Biochemist: The target is a bacterial glutathione S-transferase, or possibly one domain of it, with this sequence: MTAPFILHIVPRSAWETAQSAGSYRGDTLDTEGFIHCSTVAQVLGPANIRFHGQQDLLLLRIDAGKVRSEIIYEDCYDSGDVFPHIYGLLNLDAVTEVIDFPPNQDGSFSLPSSLRG

The binder is a nanobody that starts as: QLQLVESGGGLVQAGGSLRLSCTASGFAHAMGWFRQGPGKEREFVASIFVRVSITNYADSVKGRFTISRDNAKNTLYLQMNSLKSEDTAVYYCAAATLPRYGDSRLPEQYDYWGKGTRVTVSS

Co-folded model of the target and the binder:
Amino acid sequence: MTAPFILHIVPRSAWETAQSAGSYRGDTLDTEGFIHCSTVAQVLGPANIRFHGQQDLLLLRIDAGKVRSEIIYEDCYDSGDVFPHIYGLLNLDAVTEVIDFPPNQDGSFSLPSSLRG
Amino acid sequence: QLQLVESGGGLVQAGGSLRLSCTASGFAHAMGWFRQGPGKEREFVASIFVRVSITNYADSVKGRFTISRDNAKNTLYLQMNSLKSEDTAVYYCAAATLPRYGDSRLPEQYDYWGKGTRVTVSS
């Protein structure tokens, strides 16, 4: 019931760049106007569709209450599901956990154990 | 549903300036300017994401053109300075009311288009 967390899938190299820069911009802020995020229940959908087989990914666990940019839940893919979008830079102090997110042998993804239950 | 009305086009000498306007009838997630010169395909000029005020420019206009928006008037502007004959085109205002996956420099990302305003740059 308290402030929920949201998740963002990111390549390790992009996260390392953000740590050096002091904030996270992502690869879609300039091209789509926001940073894509997911709830725990949603994250495997985008993971399996957009990131299939990709190595060296991380999940960022983000405390929504600490994000300085506006978060809007919206459906931009006519999917019937609303997804959280961060409209601006992500301040790094909102990231409470950085979790390795490797694919399974078949290229699909499973939830990391730290996010289950 | 969203209507876009451009104005401000005209004839100008090379090196001169023009300011284009586009009034929108409602909210848009992204707005942009595209242009089509004689015998050419429509090309991206500039875009703005309304909520974040992030702008993008085609390389050919960067440093010379400035896109901006008056949120109270729902009006998009394109300030065009140091105009060149290559800038001669019909300029179209475009808008997307909802976010779309992909690149905002692509015309497919915009659902609503104005009728265009003609800019002619004479040498």

Where does it sit?

Structural biologist: The site takes in the target's helical stretch from Leu29 to Glu32, the following loop with Gly33 and Phe34, a strand and loop region from Glu70 to Asp78, and Tyr87. It mixes acidic and aromatic side chains with exposed backbone. Numbering runs sequentially along each chain, without an antibody scheme. All the structures and outcomes here are computed predictions, untested by experiment.

Biochemist: Taking the start as the parent sequence, what does R51M do?

Structural biologist: It ranks lower. Binder Arg51 lies against target Ile72 and Tyr87, and with methionine the nanobody cannot be placed reliably. A long hydrophobic chain apparently does not replace arginine's flat, charged head.

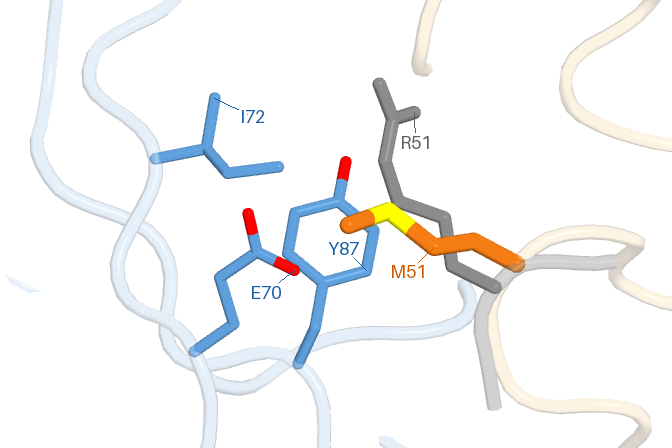
R51M is shown near target Glu70, Ile72 and Tyr87, with the old side chain gray, the new one orange and target residues blue. Throughout, dashed lines are the polar contacts of just the one model drawn; a bond that most other predictions lack is treated as absent in the text.

Biochemist: What about F49G?

Structural biologist: That is a predicted loss. Binder Phe49 covers target Thr31, Glu32 and Gly33. Glycine only grazes Thr31 and Glu32, and the nanobody sits differently, suggesting that the ring helps set its orientation.

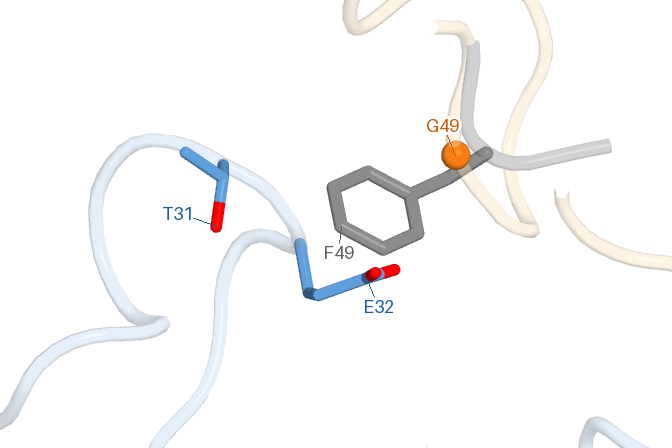
F49G is shown with target Thr31 and Glu32, with the old binder laid onto the new pose.

Biochemist: How does G102I fare?

Structural biologist: It falls below the parent sequence. The backbone of binder Gly102 hydrogen bonds to target Glu32, while the isoleucine variant has no dependable placement. The loop may need a shape that glycine adopts easily.

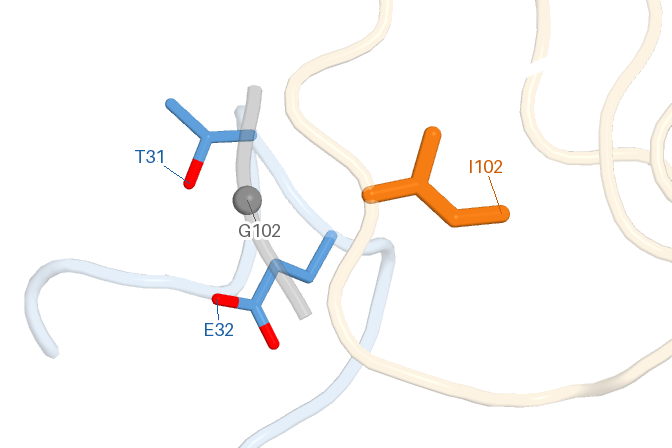
G102I is overlaid on the earlier pose beside target Thr31 and Glu32.

Biochemist: And F49L?

Structural biologist: A large predicted loss. Leucine is still hydrophobic, but no convincing complex emerges. Target Thr31 to Gly33 may suit a flat ring better than a branched chain, though that does not explain why leucine fares worse than glycine.

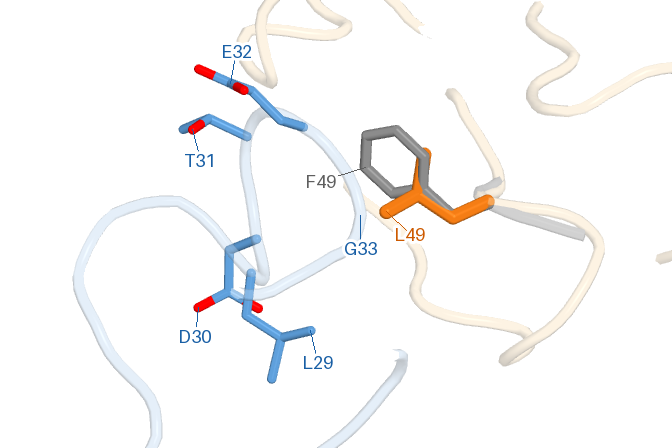
F49L is overlaid on the earlier pose beside target Leu29 through Gly33.

Biochemist: What happens with H29M?

Structural biologist: It ranks far lower. Binder His29 hydrogen bonds to the backbone of target Glu32 and rests against target Phe34 and Tyr87. Methionine has neither a ring nor a side-chain donor, which may be why the nanobody's position becomes uncertain.

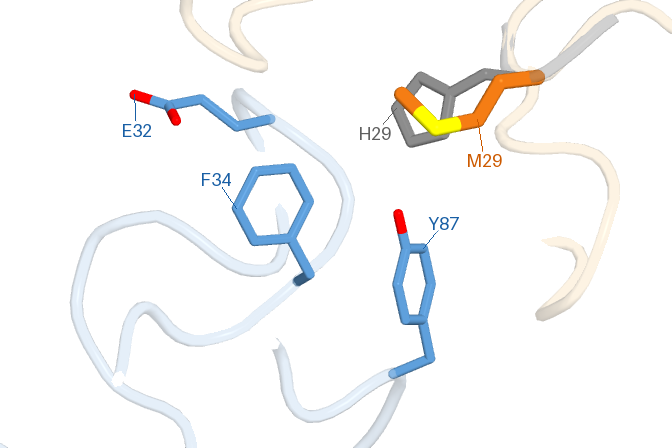
H29M is overlaid on the earlier pose beside target Glu32, Phe34 and Tyr87.

Biochemist: How about S104I?

Structural biologist: This brings a large predicted gain and becomes the parent sequence. Serine and isoleucine make the same backbone-to-backbone hydrogen bond with target Thr31. Elsewhere, binder Phe49 now reaches target Asp30, and binder Arg51 forms a salt bridge with target Glu70. The beta-branched isoleucine may steady its loop and so adjust how the whole nanobody sits.

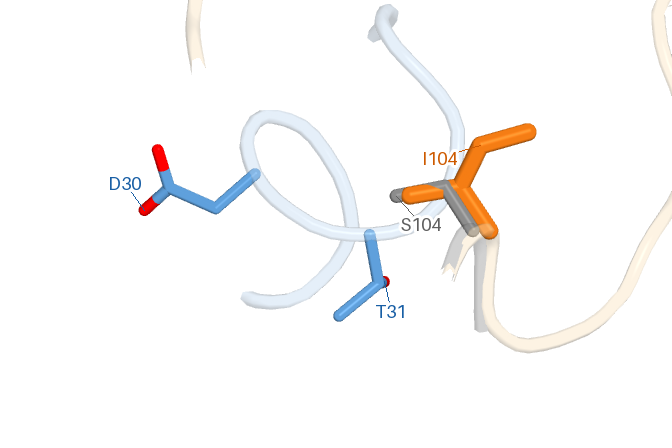
S104I is shown with target Asp30 and Thr31.

Biochemist: With Ile104 in place, what does V52S do?

Structural biologist: The ranking drops sharply. Binder Val52 leans on target Tyr87, and with serine there is no trustworthy arrangement of the complex. A small polar group probably covers that aromatic ring poorly.

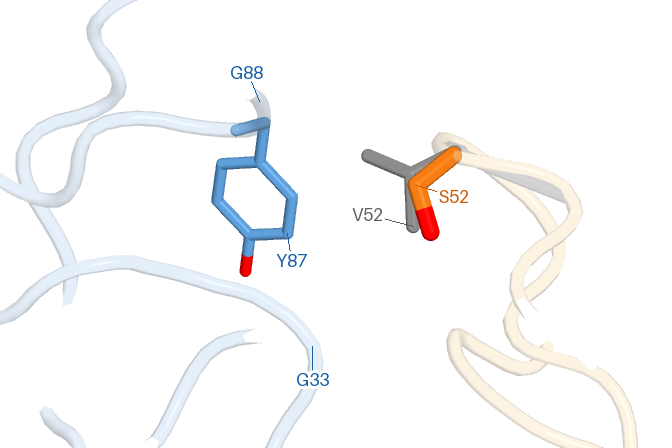
V52S is overlaid on the earlier pose beside target Gly33, Tyr87 and Gly88.

Biochemist: And L98R?

Structural biologist: It ranks higher and is carried forward. Binder Leu98 has no consistent contact with the target, whereas arginine forms a salt bridge with target Asp78. Its length and positive charge seem to bring an idle position into use at this acidic patch.

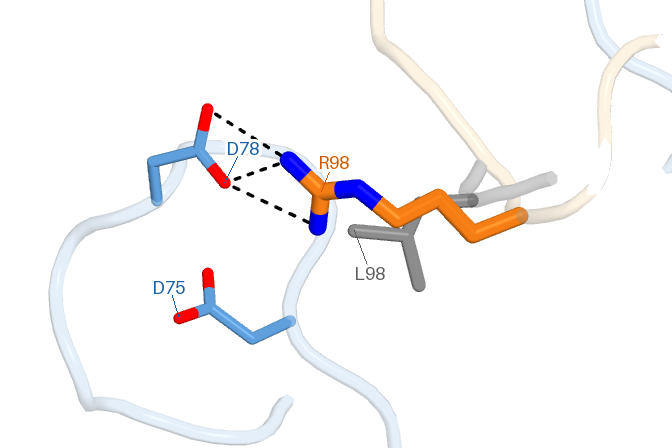
L98R is shown with target Asp75 and Asp78.

Biochemist: What comes of N56H?

Structural biologist: A predicted loss. Histidine keeps the hydrogen bond that binder Asn56 makes to the backbone of target Asp30. However, binder Pro99 shifts from target Glu74 to Cys76, binder Gly102 loses its bond to target Glu32, and binder Asp103 loses its packing against target Thr31. Fitting in the larger ring may disturb the rest of the interface.

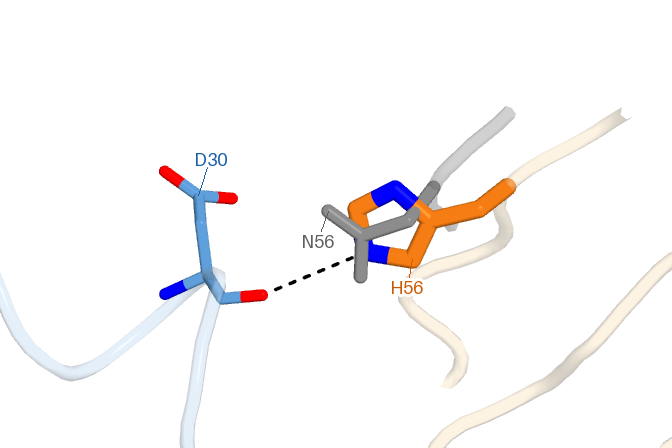
N56H is shown with target Asp30.

Biochemist: How does the Y101I trial turn out?

Structural biologist: It gives a predicted gain and joins Ile104 and Arg98 in the parent sequence. Binder Tyr101 contacts target His36, Arg50 and Tyr77, with a hydrogen bond to Arg50. Isoleucine instead nestles against target Cys76 and Tyr77, while binder Asp103 and Ile104 lose packing against target Thr31. A compact hydrophobic group may fit this loop well enough to outweigh the lost contacts.

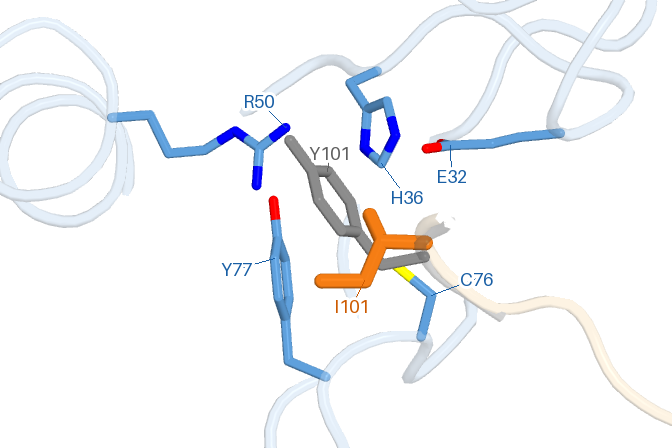
Y101I is shown with target Glu32, His36, Arg50, Cys76 and Tyr77.

Biochemist: What does H29I do on that background?

Structural biologist: It ranks lower. Isoleucine keeps no lasting hold on the target, giving up histidine's contacts with target Glu32, Phe34 and Tyr87. Binder Phe49 also leaves target Asp30, although binder Pro99 picks up target Cys76. As with methionine, hydrophobicity alone seems insufficient here.

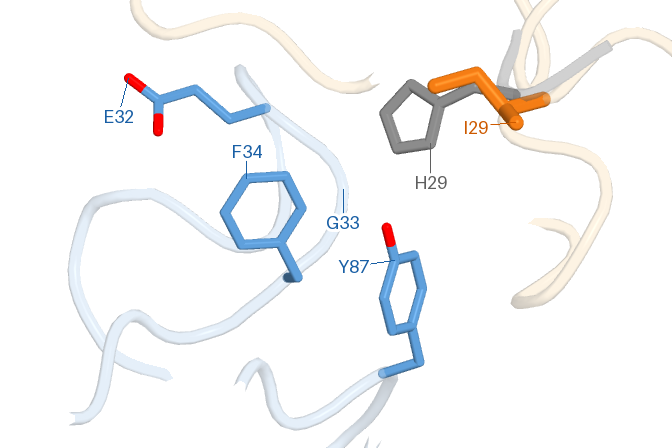
H29I is shown with target Glu32, Gly33, Phe34 and Tyr87.

Biochemist: And R51T?

Structural biologist: The predicted loss is large. The salt bridge to target Glu70 and the contact with target Ile72 disappear, and threonine only brushes target Tyr87. Binder Pro99 again gains target Cys76. Taken with the methionine trial, this suggests that position 51 needs both reach and charge.

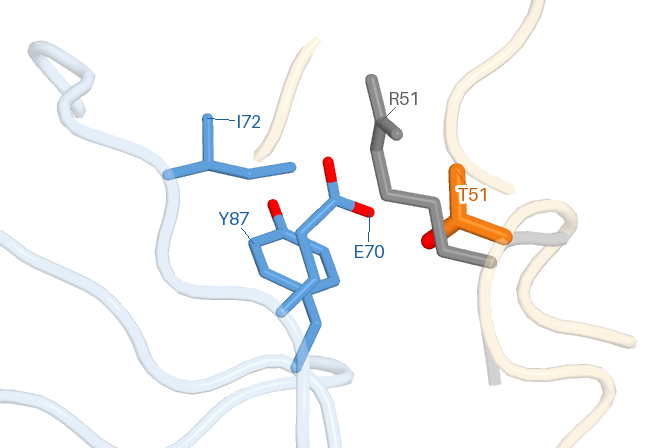
R51T is shown with target Glu70, Ile72 and Tyr87.

Biochemist: Where does R100M rank?

Structural biologist: Far below the parent sequence. Binder Arg100 only skims target Glu32 and Cys76. Methionine packs more closely against Glu32, and binder Pro99 meets Cys76, but binder Gly102 loses its hydrogen bond to Glu32. Arginine may support the loop's shape or complement the acidic surface, despite making little direct contact.

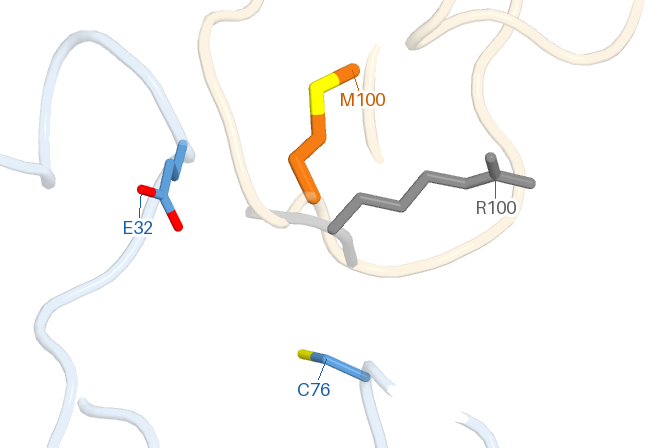
R100M is shown with target Glu32 and Cys76.

Biochemist: What does F49L do in the current parent sequence?

Structural biologist: Once more it is a large predicted loss. This time the complex is defined, and leucine touches target Asp30, Thr31 and Gly33 but misses Glu32, which phenylalanine covers. Binder Pro99 adds target Cys76 without rescuing the variant. The ring's breadth probably matters.

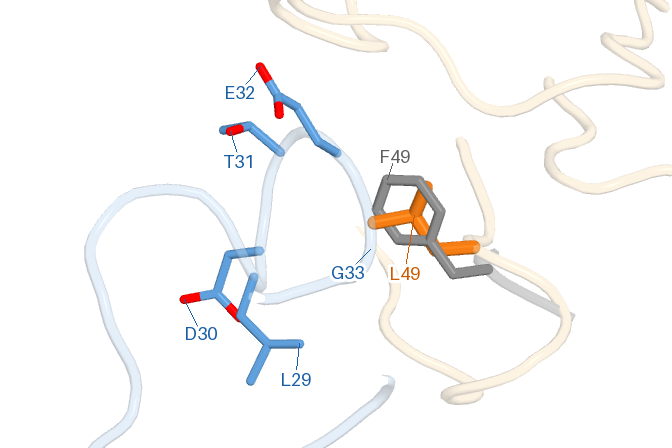
F49L is shown with target Leu29 through Gly33.

Biochemist: And F49N?

Structural biologist: It ranks far lower, and where the nanobody sits becomes unclear. A small polar amide seems a poor cover for target Asp30 to Gly33. Glycine, leucine and asparagine all fall short, consistent with a need for a broad aromatic face.

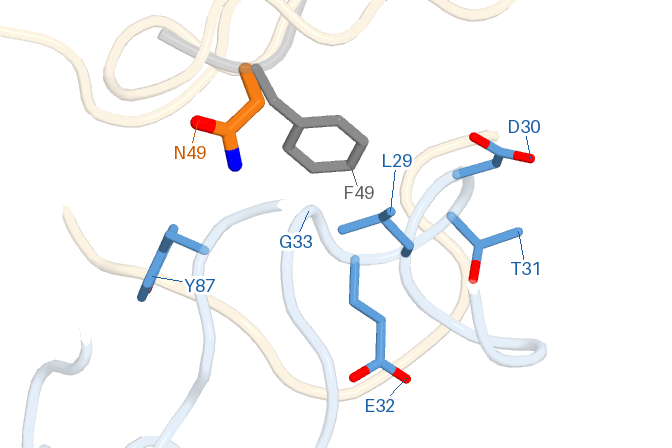
F49N is overlaid on the earlier pose beside target Leu29 through Gly33 and Tyr87.

Biochemist: What is the effect of D103G?

Structural biologist: A steep predicted loss. Aspartate and glycine both make only glancing contact with target Thr31, but the hydrogen bonds from binder Asn56 to target Asp30 and from binder Gly102 to target Glu32 vanish. Binder Pro99 moves from target Glu74 to Cys76 and Tyr77. Aspartate may help organize the binder's loop.

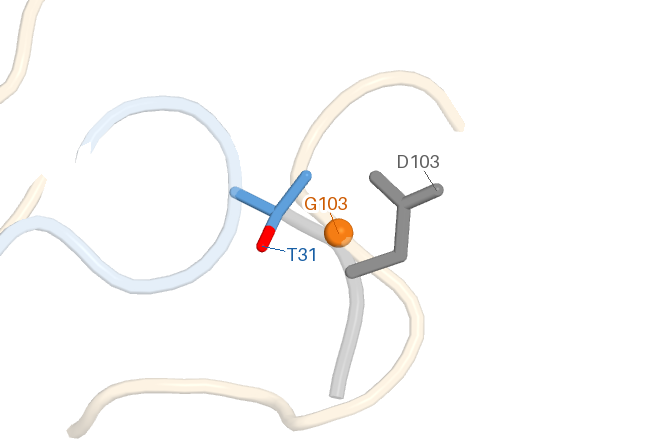
D103G is shown with target Thr31.

Biochemist: How about G102D?

Structural biologist: That substitution ranks much lower. The backbone hydrogen bond to target Glu32 is lost, and aspartate finds no stable partner. Binder Arg100 settles against target Cys76 and Tyr77, while binder Ile101 leaves Tyr77. Charge repulsion could contribute, but neutral isoleucine also loses here, so limited room or backbone geometry is the likelier shared cause.

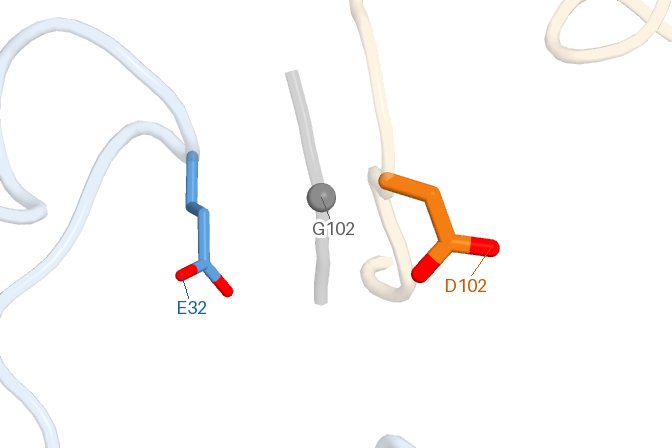
G102D is shown with target Glu32.

Biochemist: And D103Q?

Structural biologist: The result is a large predicted loss. Glutamine lacks even aspartate's light touch on target Thr31. Binder Arg51 loses its salt bridge to target Glu70 and binder Gly102 its bond to target Glu32, while binder Pro99 gains target Cys76. Both replacements of Asp103 disrupt contacts elsewhere, which points to a structural role.

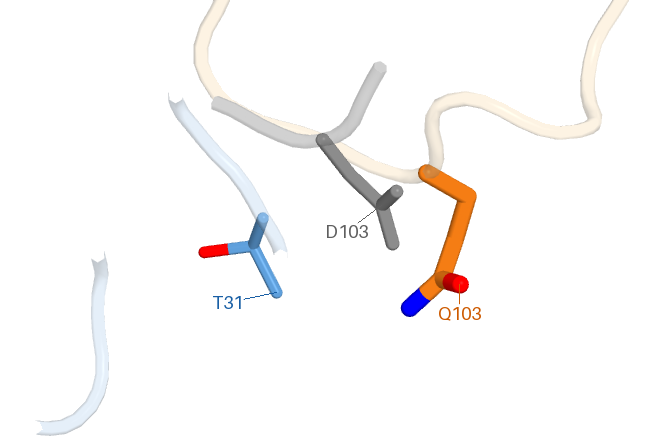
D103Q is shown with target Thr31.

Biochemist: Which design ranks highest overall?

Structural biologist: The one carrying S104I, L98R and Y101I. It ranks far higher than the start, and its interface is predicted with confidence. Its sequence is: QLQLVESGGGLVQAGGSLRLSCTASGFAHAMGWFRQGPGKEREFVASIFVRVSITNYADSVKGRFTISRDNAKNTLYLQMNSLKSEDTAVYYCAAATRPRIGDIRLPEQYDYWGKGTRVTVSS

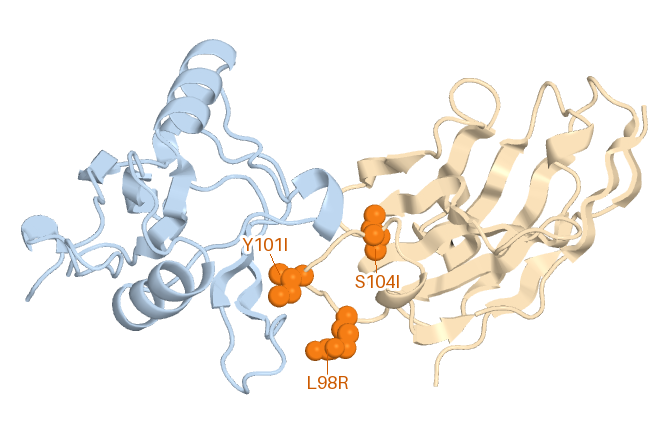
The whole final complex is shown with the target pale blue, the binder pale orange and the side chains changed by L98R, Y101I and S104I as orange spheres.

Biochemist: So what does this target want from a binder?

Structural biologist: The predictions favor a broad ring, binder Phe49, across target Asp30 to Gly33. Around it, binder His29, Asn56 and Ile104 hydrogen bond to the target's backbone, and the backbone of binder Gly102 bonds to target Glu32. At 104, isoleucine is strongly preferred to serine, even though the bond comes from the main chain.

They also favor long, positive side chains, with binder Arg51 meeting target Glu70 and binder Arg98 meeting target Asp78. Compact hydrophobic groups suit the aromatic patches: binder Val52 on target Tyr87, binder Pro99 on target Phe34, and binder Ile101 on target Cys76 and Tyr77. Binder Ile54 rests on target Leu29 and Asp30, though neither it nor Pro99 is varied in these trials.

In the binder, the predictions argue against removing the ring at 49, making 29 aliphatic, neutralizing 51, making 52 polar, putting histidine at 56 or adding a side chain at 102. They also favor keeping Arg100 and Asp103, which hardly meet the target but may hold their loop in shape.